The target is a protein named Antitoxin.

Target sequence: MDWQERIVVNPDILVGKPVIRGTRLAVEFIIDLLAEGWSEPEVLRNYPGITREDIQACLRYASELLKAERVYPLSV

Starting nanobody, numbered sequentially along the chain: EVQLVESGGGLVQPGRSLTLSCAASGSTVSNAYMGWYRQAPGKQRELVAAIIGGITNYADSVKGRFTISRDNAKNSIYLQMNSLRPEDTALYYCARLSYRLDGEDYWGQGTQVTVSS

Structure prediction before any mutation:
């Protein structure tokens, strides 16, 4: 399963924020946990049912957004 | 076991403010996916605001007017509702949601907010 298939947008879930498929866990929430110093095993332990590949997909999603906005942070 | 008790609803005039409270027992709110939902007569229940960790999320219709917050010491969440409009009239529910879509959710009994036009 490609990382793109692991991240979904549904207007009924967090008003359309990107989330891990099958959950209400936003990409930005996972990234915030990692930025606070959580390890991958800590995330998996606290949120059973998601996988290492799901966490990697969150990171890849963020990386792709940065590539799209590289020199223009305001996205205009 | 998990119980959610809402309070703070009432009848108010348009443009005024209310604060809703939700006290939780049987589990903590600090690491929970918590939310406020509302249901107007004849409509489906809709998400108003959600909080998990430090992340908040709002329906477009309430952005800039409503604020969700959490008090871990009181094991409670709140909804500050400013600039109330008649269309905000609804039964407001506190919810503790499973982060998994196939998991079990817990709901309070609801508190009525009526904004007279």
């Amino acid at each position: 399963m490609d990382w793109q298939e692991r991240i979904v947008v549904n207007p009924d879930i967090l008003v359309g924020k990107p989330v891990i498929r099958g959950t209400r866990l936003a990409v930005e929430f996972i990234i915030d946990l990692l930025a606070e110093g959580w390890s991958e095993p800590e995330v998996l332990r606290n949120y059973p049912g998601i996988t290492r590949e799901d966490i990697q997909a969150c990171l890849r999603y963020a990386s792709e957004l940065l590539k799209a906005e590289r020199v223009y942070p305001l996205s205009v | 076991e998990v119980q959610l008790v809402e309070s703070g609803g009432g009848l108010v005039q348009p443009g005024r403010s209310l604060t809703l409270s939700c006290a939780a027992s049987g589990s903590t709110v600090s690491n929970a996916y918590m939310g406020w939902y509302r249901q107007a007569p004849g409509k489906q229940r809709e998400l108003v605001a959600a909080i998990i960790g430090g992340i908040t999320n709002y329906a477009d219709s309430v952005k800039g007017r409503f604020t969700i917050s959490r008090d871990n010491a009181k094991n409670s969440i709140y909804l500050q509702m400013n600039s109330l409009r008649p269309e905000d009239t609804a039964l407001y529910y506190c919810a503790r949601l499973s982060y998994r879509l196939d998991g079990e959710d817990y709901w309070g009994q609801g508190t009525q907010v009526t904004v007279s036009s």

All structures here are predictions, and the binding outcomes are computed from them, not measured.

## Design 1: N57Y and L97R

Q: The binder's Asn57, in CDR2, rests against target Leu14 and Lys17, and its Leu97, in CDR3, against target Arg24. What do N57Y and L97R do?

A: The design ranks better and becomes the incumbent. Tyr57 meets target Glu28, which binder Ile55 leaves, and the binder's framework Leu47 reaches target Leu14. Arg97 lies against Arg24 despite their like charges. The new packing may explain the gain, but neither edit is tested alone.

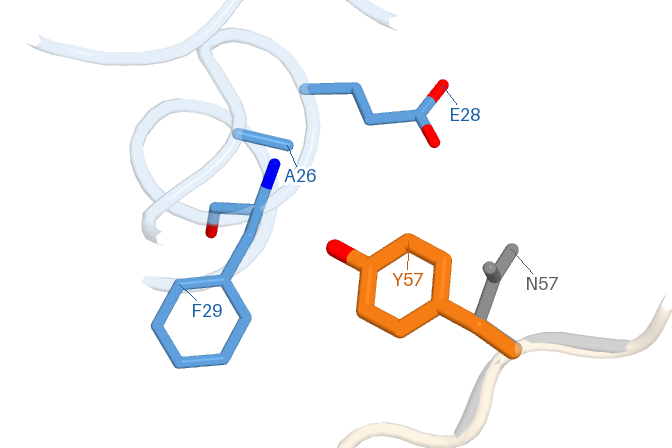
N57Y, with the old binder laid onto the new pose: old side chain gray, new one orange, and target Ala26, Glu28 and Phe29 blue. Each close-up shows one of several predicted models, with close polar atoms joined by dashes; some don't hold up in repeat predictions, and the text doesn't count them.

## Design 2: R97Y and S98W

Q: Binder Arg97 touches target Arg24, to which binder Ser98 makes a backbone hydrogen bond. How do R97Y and S98W fare?

A: They rank far worse, and the model cannot place the binder reliably. Two large rings may crowd this stretch of CDR3.

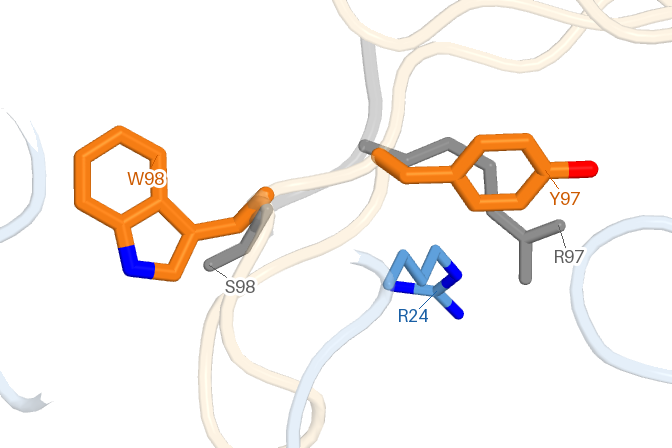
R97Y and S98W beside target Arg24.

## Design 3: S98D and Y99Q

Q: Binder Ser98 and Tyr99 both make backbone hydrogen bonds with target Arg24. Tyr99 also lies against target Leu25, Tyr47 and Pro48, bonding to the proline's backbone. What follows from S98D and Y99Q?

A: Binding is predicted to weaken. The Arg24 bonds survive, and Gln99 still touches Leu25 and Tyr47, but it trades Pro48 for a hydrogen bond to the backbone of target Gly49. Losing the ring probably costs packing, though Asp98 may contribute.

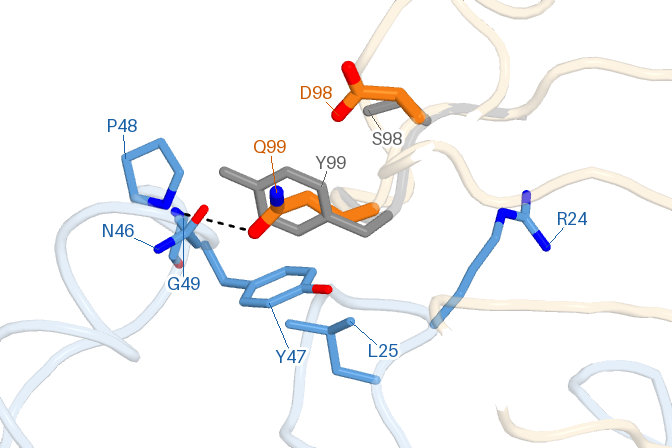
S98D and Y99Q near target Arg24, Leu25, Tyr47, Pro48 and Gly49.

## Design 4: L101A

Q: Binder Leu101 nestles among target Ile13, Gly22, Thr23 and Arg24. What happens with L101A?

A: The predicted loss is large. Alanine keeps only the contact and backbone hydrogen bond with Gly22, and binder Arg97 stops packing against Arg24. Since the backbone bond survives, leucine's nonpolar bulk appears to be what matters.

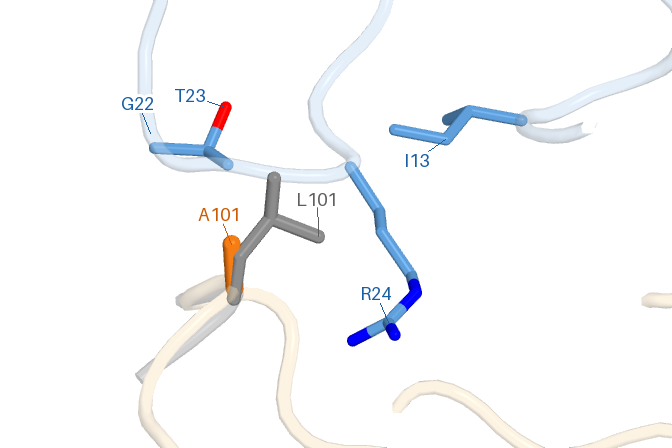
L101A with target Ile13, Gly22, Thr23 and Arg24.

## Design 5: Y57K and Y99D

Q: Binder Tyr57 touches target Glu28, while binder Tyr99 covers target Leu25, Tyr47 and Pro48. What if Y57K and Y99D replace both rings with charges?

A: The design ranks lower. Lys57 lies by target Leu14 and Val15, and binder Leu47 loses Leu14. Asp99 keeps Leu25 and the backbone bond to target Arg24 but gives up Tyr47 and Pro48. New contact between binder Arg100 and target Gly49 apparently fails to compensate.

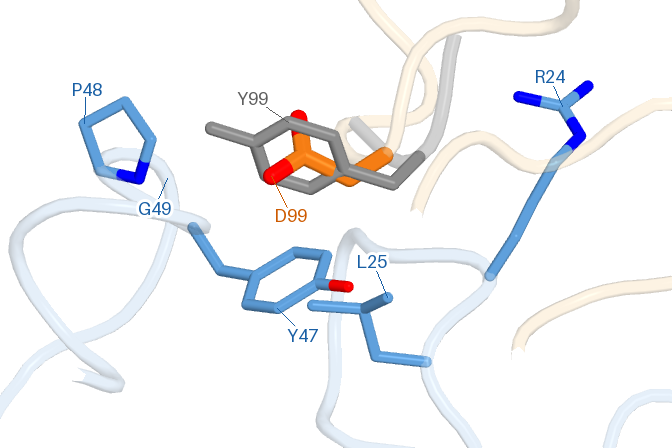
Y99D near target Leu25, Tyr47 and Pro48.

## Design 6: Y57L and Y99S

Q: How do Y57L and Y99S do in place of the same tyrosines, one at target Glu28 and the other at target Leu25, Tyr47 and Pro48?

A: This design is far less likely to bind, by the model, and no dependable complex emerges. Serine may be too small to stand in for the ring, though Y57L could share the blame.

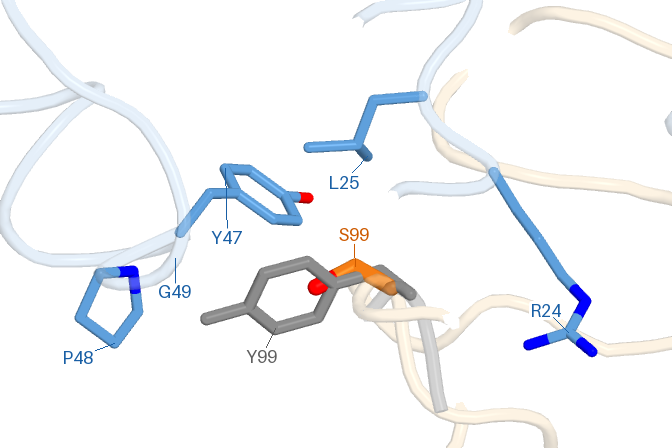
Y99S near target Leu25, Tyr47 and Pro48.

## Design 7: Y99R and D105S

Q: Target Arg24 shares a backbone hydrogen bond with binder Tyr99 and a salt bridge with binder Asp105. What comes of Y99R and D105S?

A: The pair ranks far lower, with the binder's position uncertain. Adding a positive charge and removing a negative one near Arg24 is plausibly unfavorable.

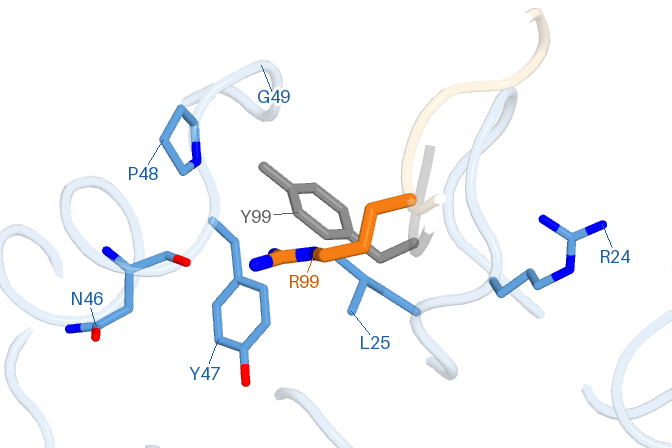
Y99R laid onto the earlier design's pose, near target Arg24, Tyr47 and Pro48.

## Design 8: Y99R

Q: What does Y99R do alone, replacing the ring at target Leu25, Tyr47 and Pro48 while binder Asp105 stays?

A: It too brings a large predicted loss and no trustworthy pose, so this edit suffices to do the damage. A flexible, charged side chain seems a poor match for this largely nonpolar patch.

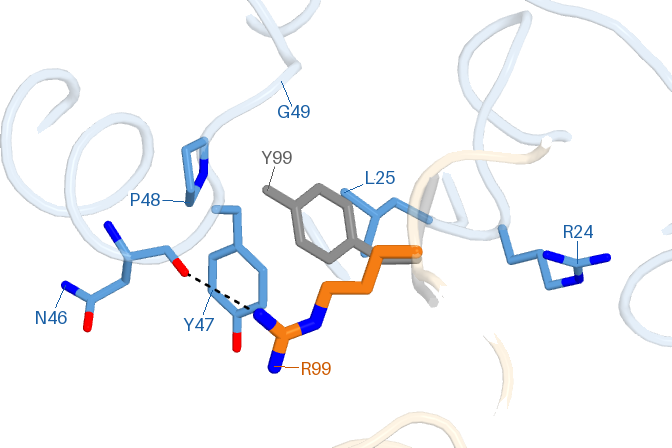
Y99R near target Leu25, Tyr47 and Pro48.

## Design 9: R97E and Y99I

Q: Binder Arg97 sits by the like charge of target Arg24, and binder Tyr99 spans target Leu25, Tyr47 and Pro48. How do R97E and Y99I compare?

A: They rank worse. Glu97 forms a salt bridge with Arg24, and binder Arg100 reaches target Gly49, but Ile99 neither touches nor bonds to Pro48. Losing the tyrosine may outweigh the improved charge pairing.

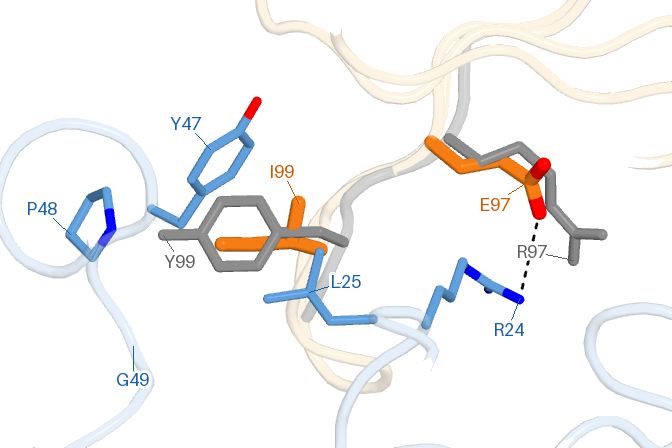
R97E and Y99I with target Arg24, Leu25, Tyr47 and Pro48.

## Design 10: I55H and S98R

Q: Binder Ile55 leans on target Phe29, and binder Ser98 bonds to target Arg24. What is the effect of I55H and S98R?

A: Predicted binding is much weaker, and the model finds no convincing arrangement. Another positive charge near Arg24 could be responsible, as could the more polar histidine at Phe29.

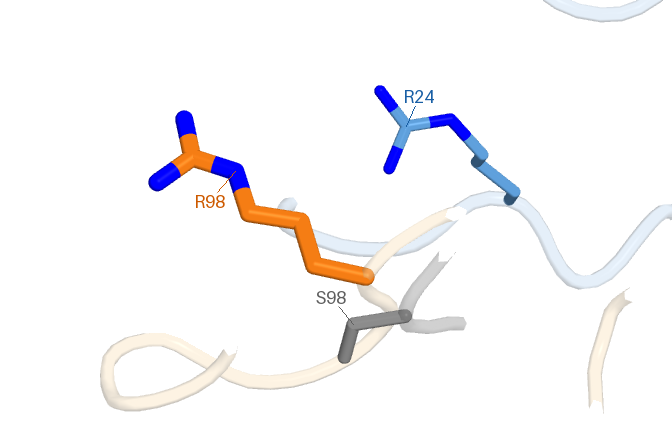
S98R laid onto the earlier design's pose, beside target Arg24.

## Design 11: S98Q

Q: Binder Ser98 meets target Arg24 through a backbone hydrogen bond. What does S98Q do?

A: It ranks lower. Gln98 keeps that bond, so the contacts do not explain the result. A small side chain may better suit the loop's shape.

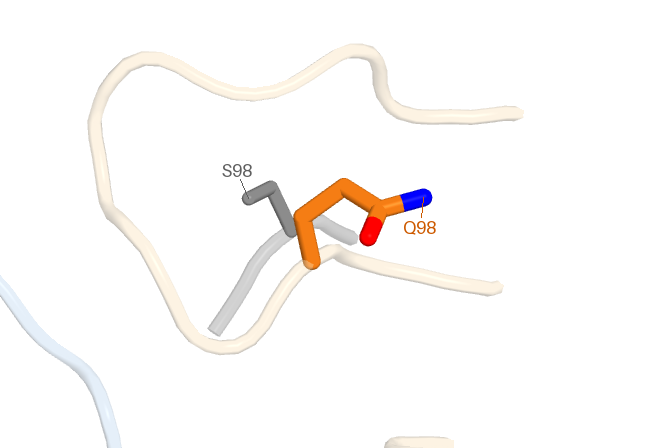
S98Q, with no target residue near enough to draw.

## Design 12: I52T

Q: In the incumbent, binder Ile52 touches target Phe29 and Tyr47. How does I52T fare?

A: The ranking is about the same, and the incumbent stays. Thr52 only grazes Phe29, suggesting that isoleucine's packing here adds little.

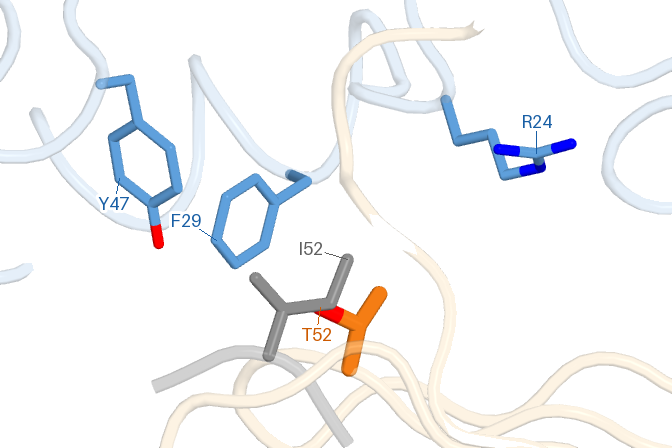
I52T with target Arg24, Phe29 and Tyr47.

## Design 13: I52L and I55S

Q: Binder Ile52 and Ile55 both contact target Phe29, and Ile52 also meets target Tyr47. What about I52L with I55S?

A: This design is predicted to bind more tightly and becomes the incumbent. Leu52 stays against Phe29, while Ser55 just brushes target Asp32. These sparser contacts do not explain the gain, though a less bulky CDR2 may settle more comfortably.

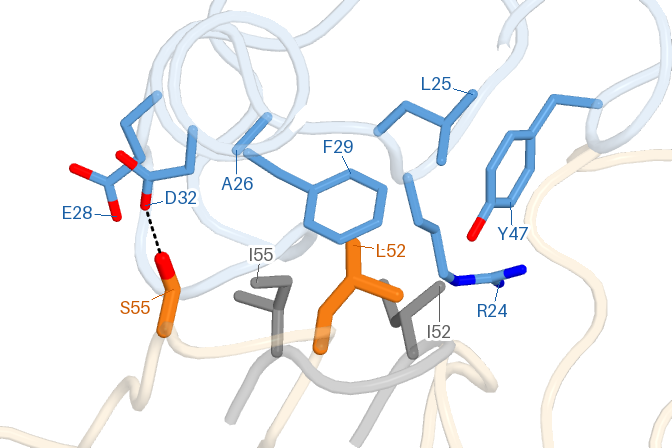
I52L and I55S near target Phe29, Asp32 and Tyr47.

## Design 14: Y57L and D105N

Q: Binder Tyr57 now lies across target Leu14, Lys17, Ala26 and Glu28, while binder Asp105 only skims target Arg24. What do Y57L and D105N bring?

A: They bring a large predicted loss. Leu57 makes faint contact with target Leu14 and Val15, and Asn105 has no lasting partner. Binder Tyr33 loses Leu14, although binder Asn31 gains target Trp38. Thinner packing around Leu14 is a likely cause, but the lost charge may also count.

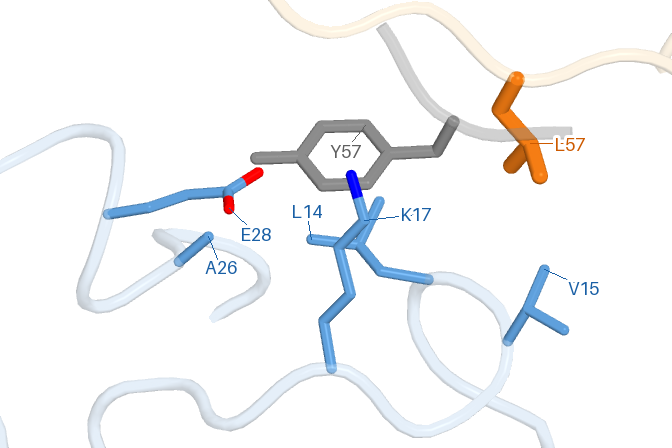
Y57L with target Leu14, Val15, Lys17, Ala26 and Glu28.

## Design 15: Y57R and R97E

Q: With binder Tyr57 on that same patch around target Leu14 and Lys17, and binder Arg97 against target Arg24, where do Y57R and R97E rank?

A: They fall far below the incumbent. Arg57 touches Leu14 but brings positive charge close to Lys17, and binder Tyr33 again loses Leu14. This time Glu97 makes no stable target contact. Repulsion and lost packing may both contribute.

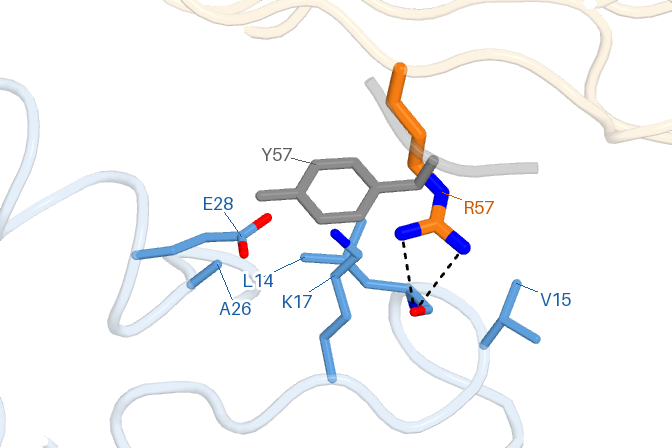
Y57R near target Leu14, Lys17 and Glu28.

## Design 16: G53L

Q: Binder Gly53 hardly reaches target Phe29. What changes with G53L?

A: The result is a predicted gain, and the edit is carried forward. Leu53 rests against Phe29, probably burying aromatic surface that glycine, lacking a side chain, leaves exposed.

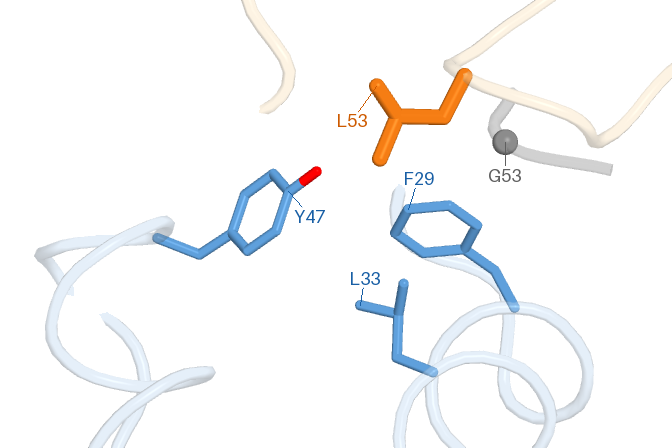
G53L with target Phe29, Leu33 and Tyr47.

## Design 17: Y33R and S98T

Q: Binder Tyr33, in CDR1, touches target Leu14 and Arg24, and binder Ser98 bonds to that arginine. How do Y33R and S98T fare?

A: They rank much worse, leaving the binding mode unresolved. Arg33 might repel Arg24, and branched Thr98 might disturb the loop, but their effects cannot be separated.

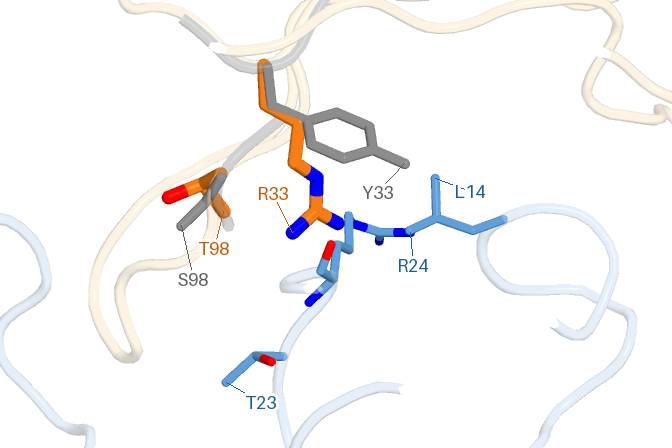
Y33R and S98T laid onto the earlier design's pose, near target Leu14, Thr23 and Arg24.

## Design 18: S30R and Y33F

Q: Binder Ser30 has no consistent target contact, while binder Tyr33 meets target Leu14 and Arg24. What follows from S30R and Y33F?

A: The design ranks higher and takes over as incumbent. Phe33 keeps both contacts, so the hydroxyl seems dispensable, and Arg30 likewise finds no steady partner. The contacts do not reveal which edit helps, or why.

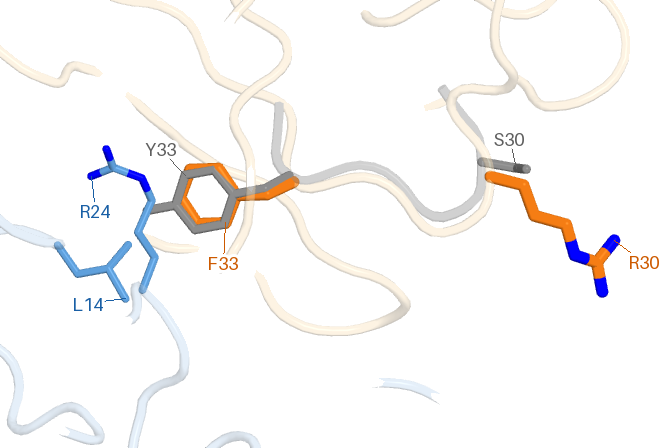
S30R and Y33F with target Leu14 and Arg24.

## Design 19: S55L

Q: Binder Ser55 lightly touches target Phe29 and Asp32. What does S55L do?

A: The design is predicted to bind far more weakly. Leu55 packs against target Glu28 and Phe29, so the contacts alone do not explain the loss. Isoleucine is tolerated here in earlier designs, but with binder Leu52 and Leu53 now at Phe29, another leucine may crowd the site.

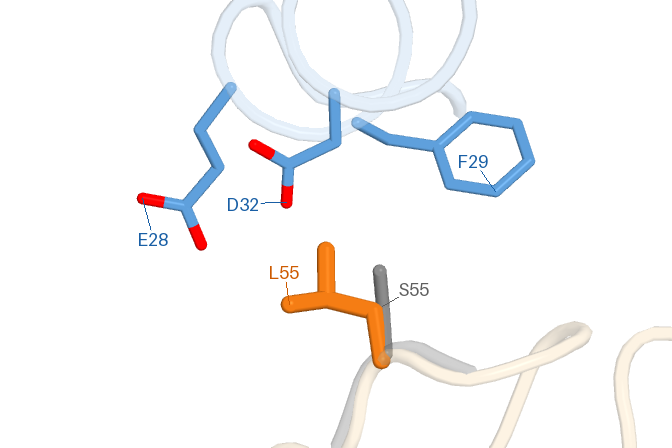
S55L with target Glu28, Phe29 and Asp32.

## The best design

Design 18 is the best overall and ranks far above the start, with a confidently predicted interface. It carries S30R, Y33F, I52L, G53L, I55S, N57Y and L97R.

Final sequence: EVQLVESGGGLVQPGRSLTLSCAASGSTVRNAFMGWYRQAPGKQRELVAAILLGSTYYADSVKGRFTISRDNAKNSIYLQMNSLRPEDTALYYCARRSYRLDGEDYWGQGTQVTVSS

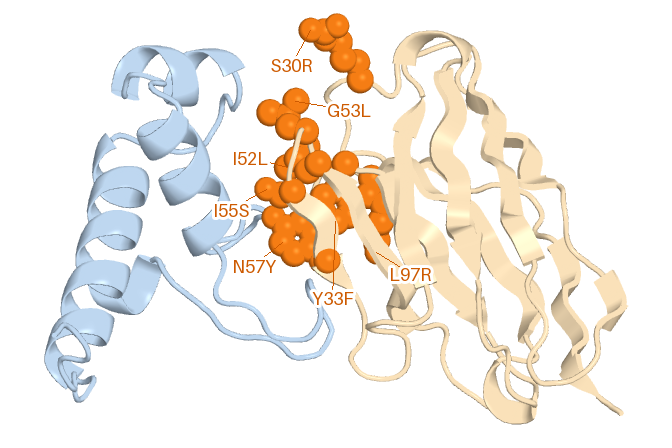
The final complex, target pale blue and binder pale orange, with side chains that differ from the start as orange spheres.

## What this target wants

The predictions favor a CDR3 that forms backbone hydrogen bonds with target Gly22 and Arg24 and fills the neighboring surfaces. Single edits support a bulky nonpolar Leu101 by target Ile13, a small Ser98, and Tyr99 against target Leu25, Tyr47 and Pro48. Every design replacing that tyrosine ranks lower. Binder Asp105 forms a salt bridge with Arg24 and binder Arg97 is tolerated beside it, though neither is tested alone.

Elsewhere, the model favors binder Leu53 on target Phe29, accompanied by Leu52 and a small Ser55. Paired edits suggest aromatic rings at binder positions 33 and 57, around target Leu14.

The predictions argue against shrinking binder Leu101, enlarging Ser98, or putting leucine at 55 once Phe29 is covered. Less certainly, they also disfavor positive charges at binder positions 33 and 57, near target Arg24 and Lys17.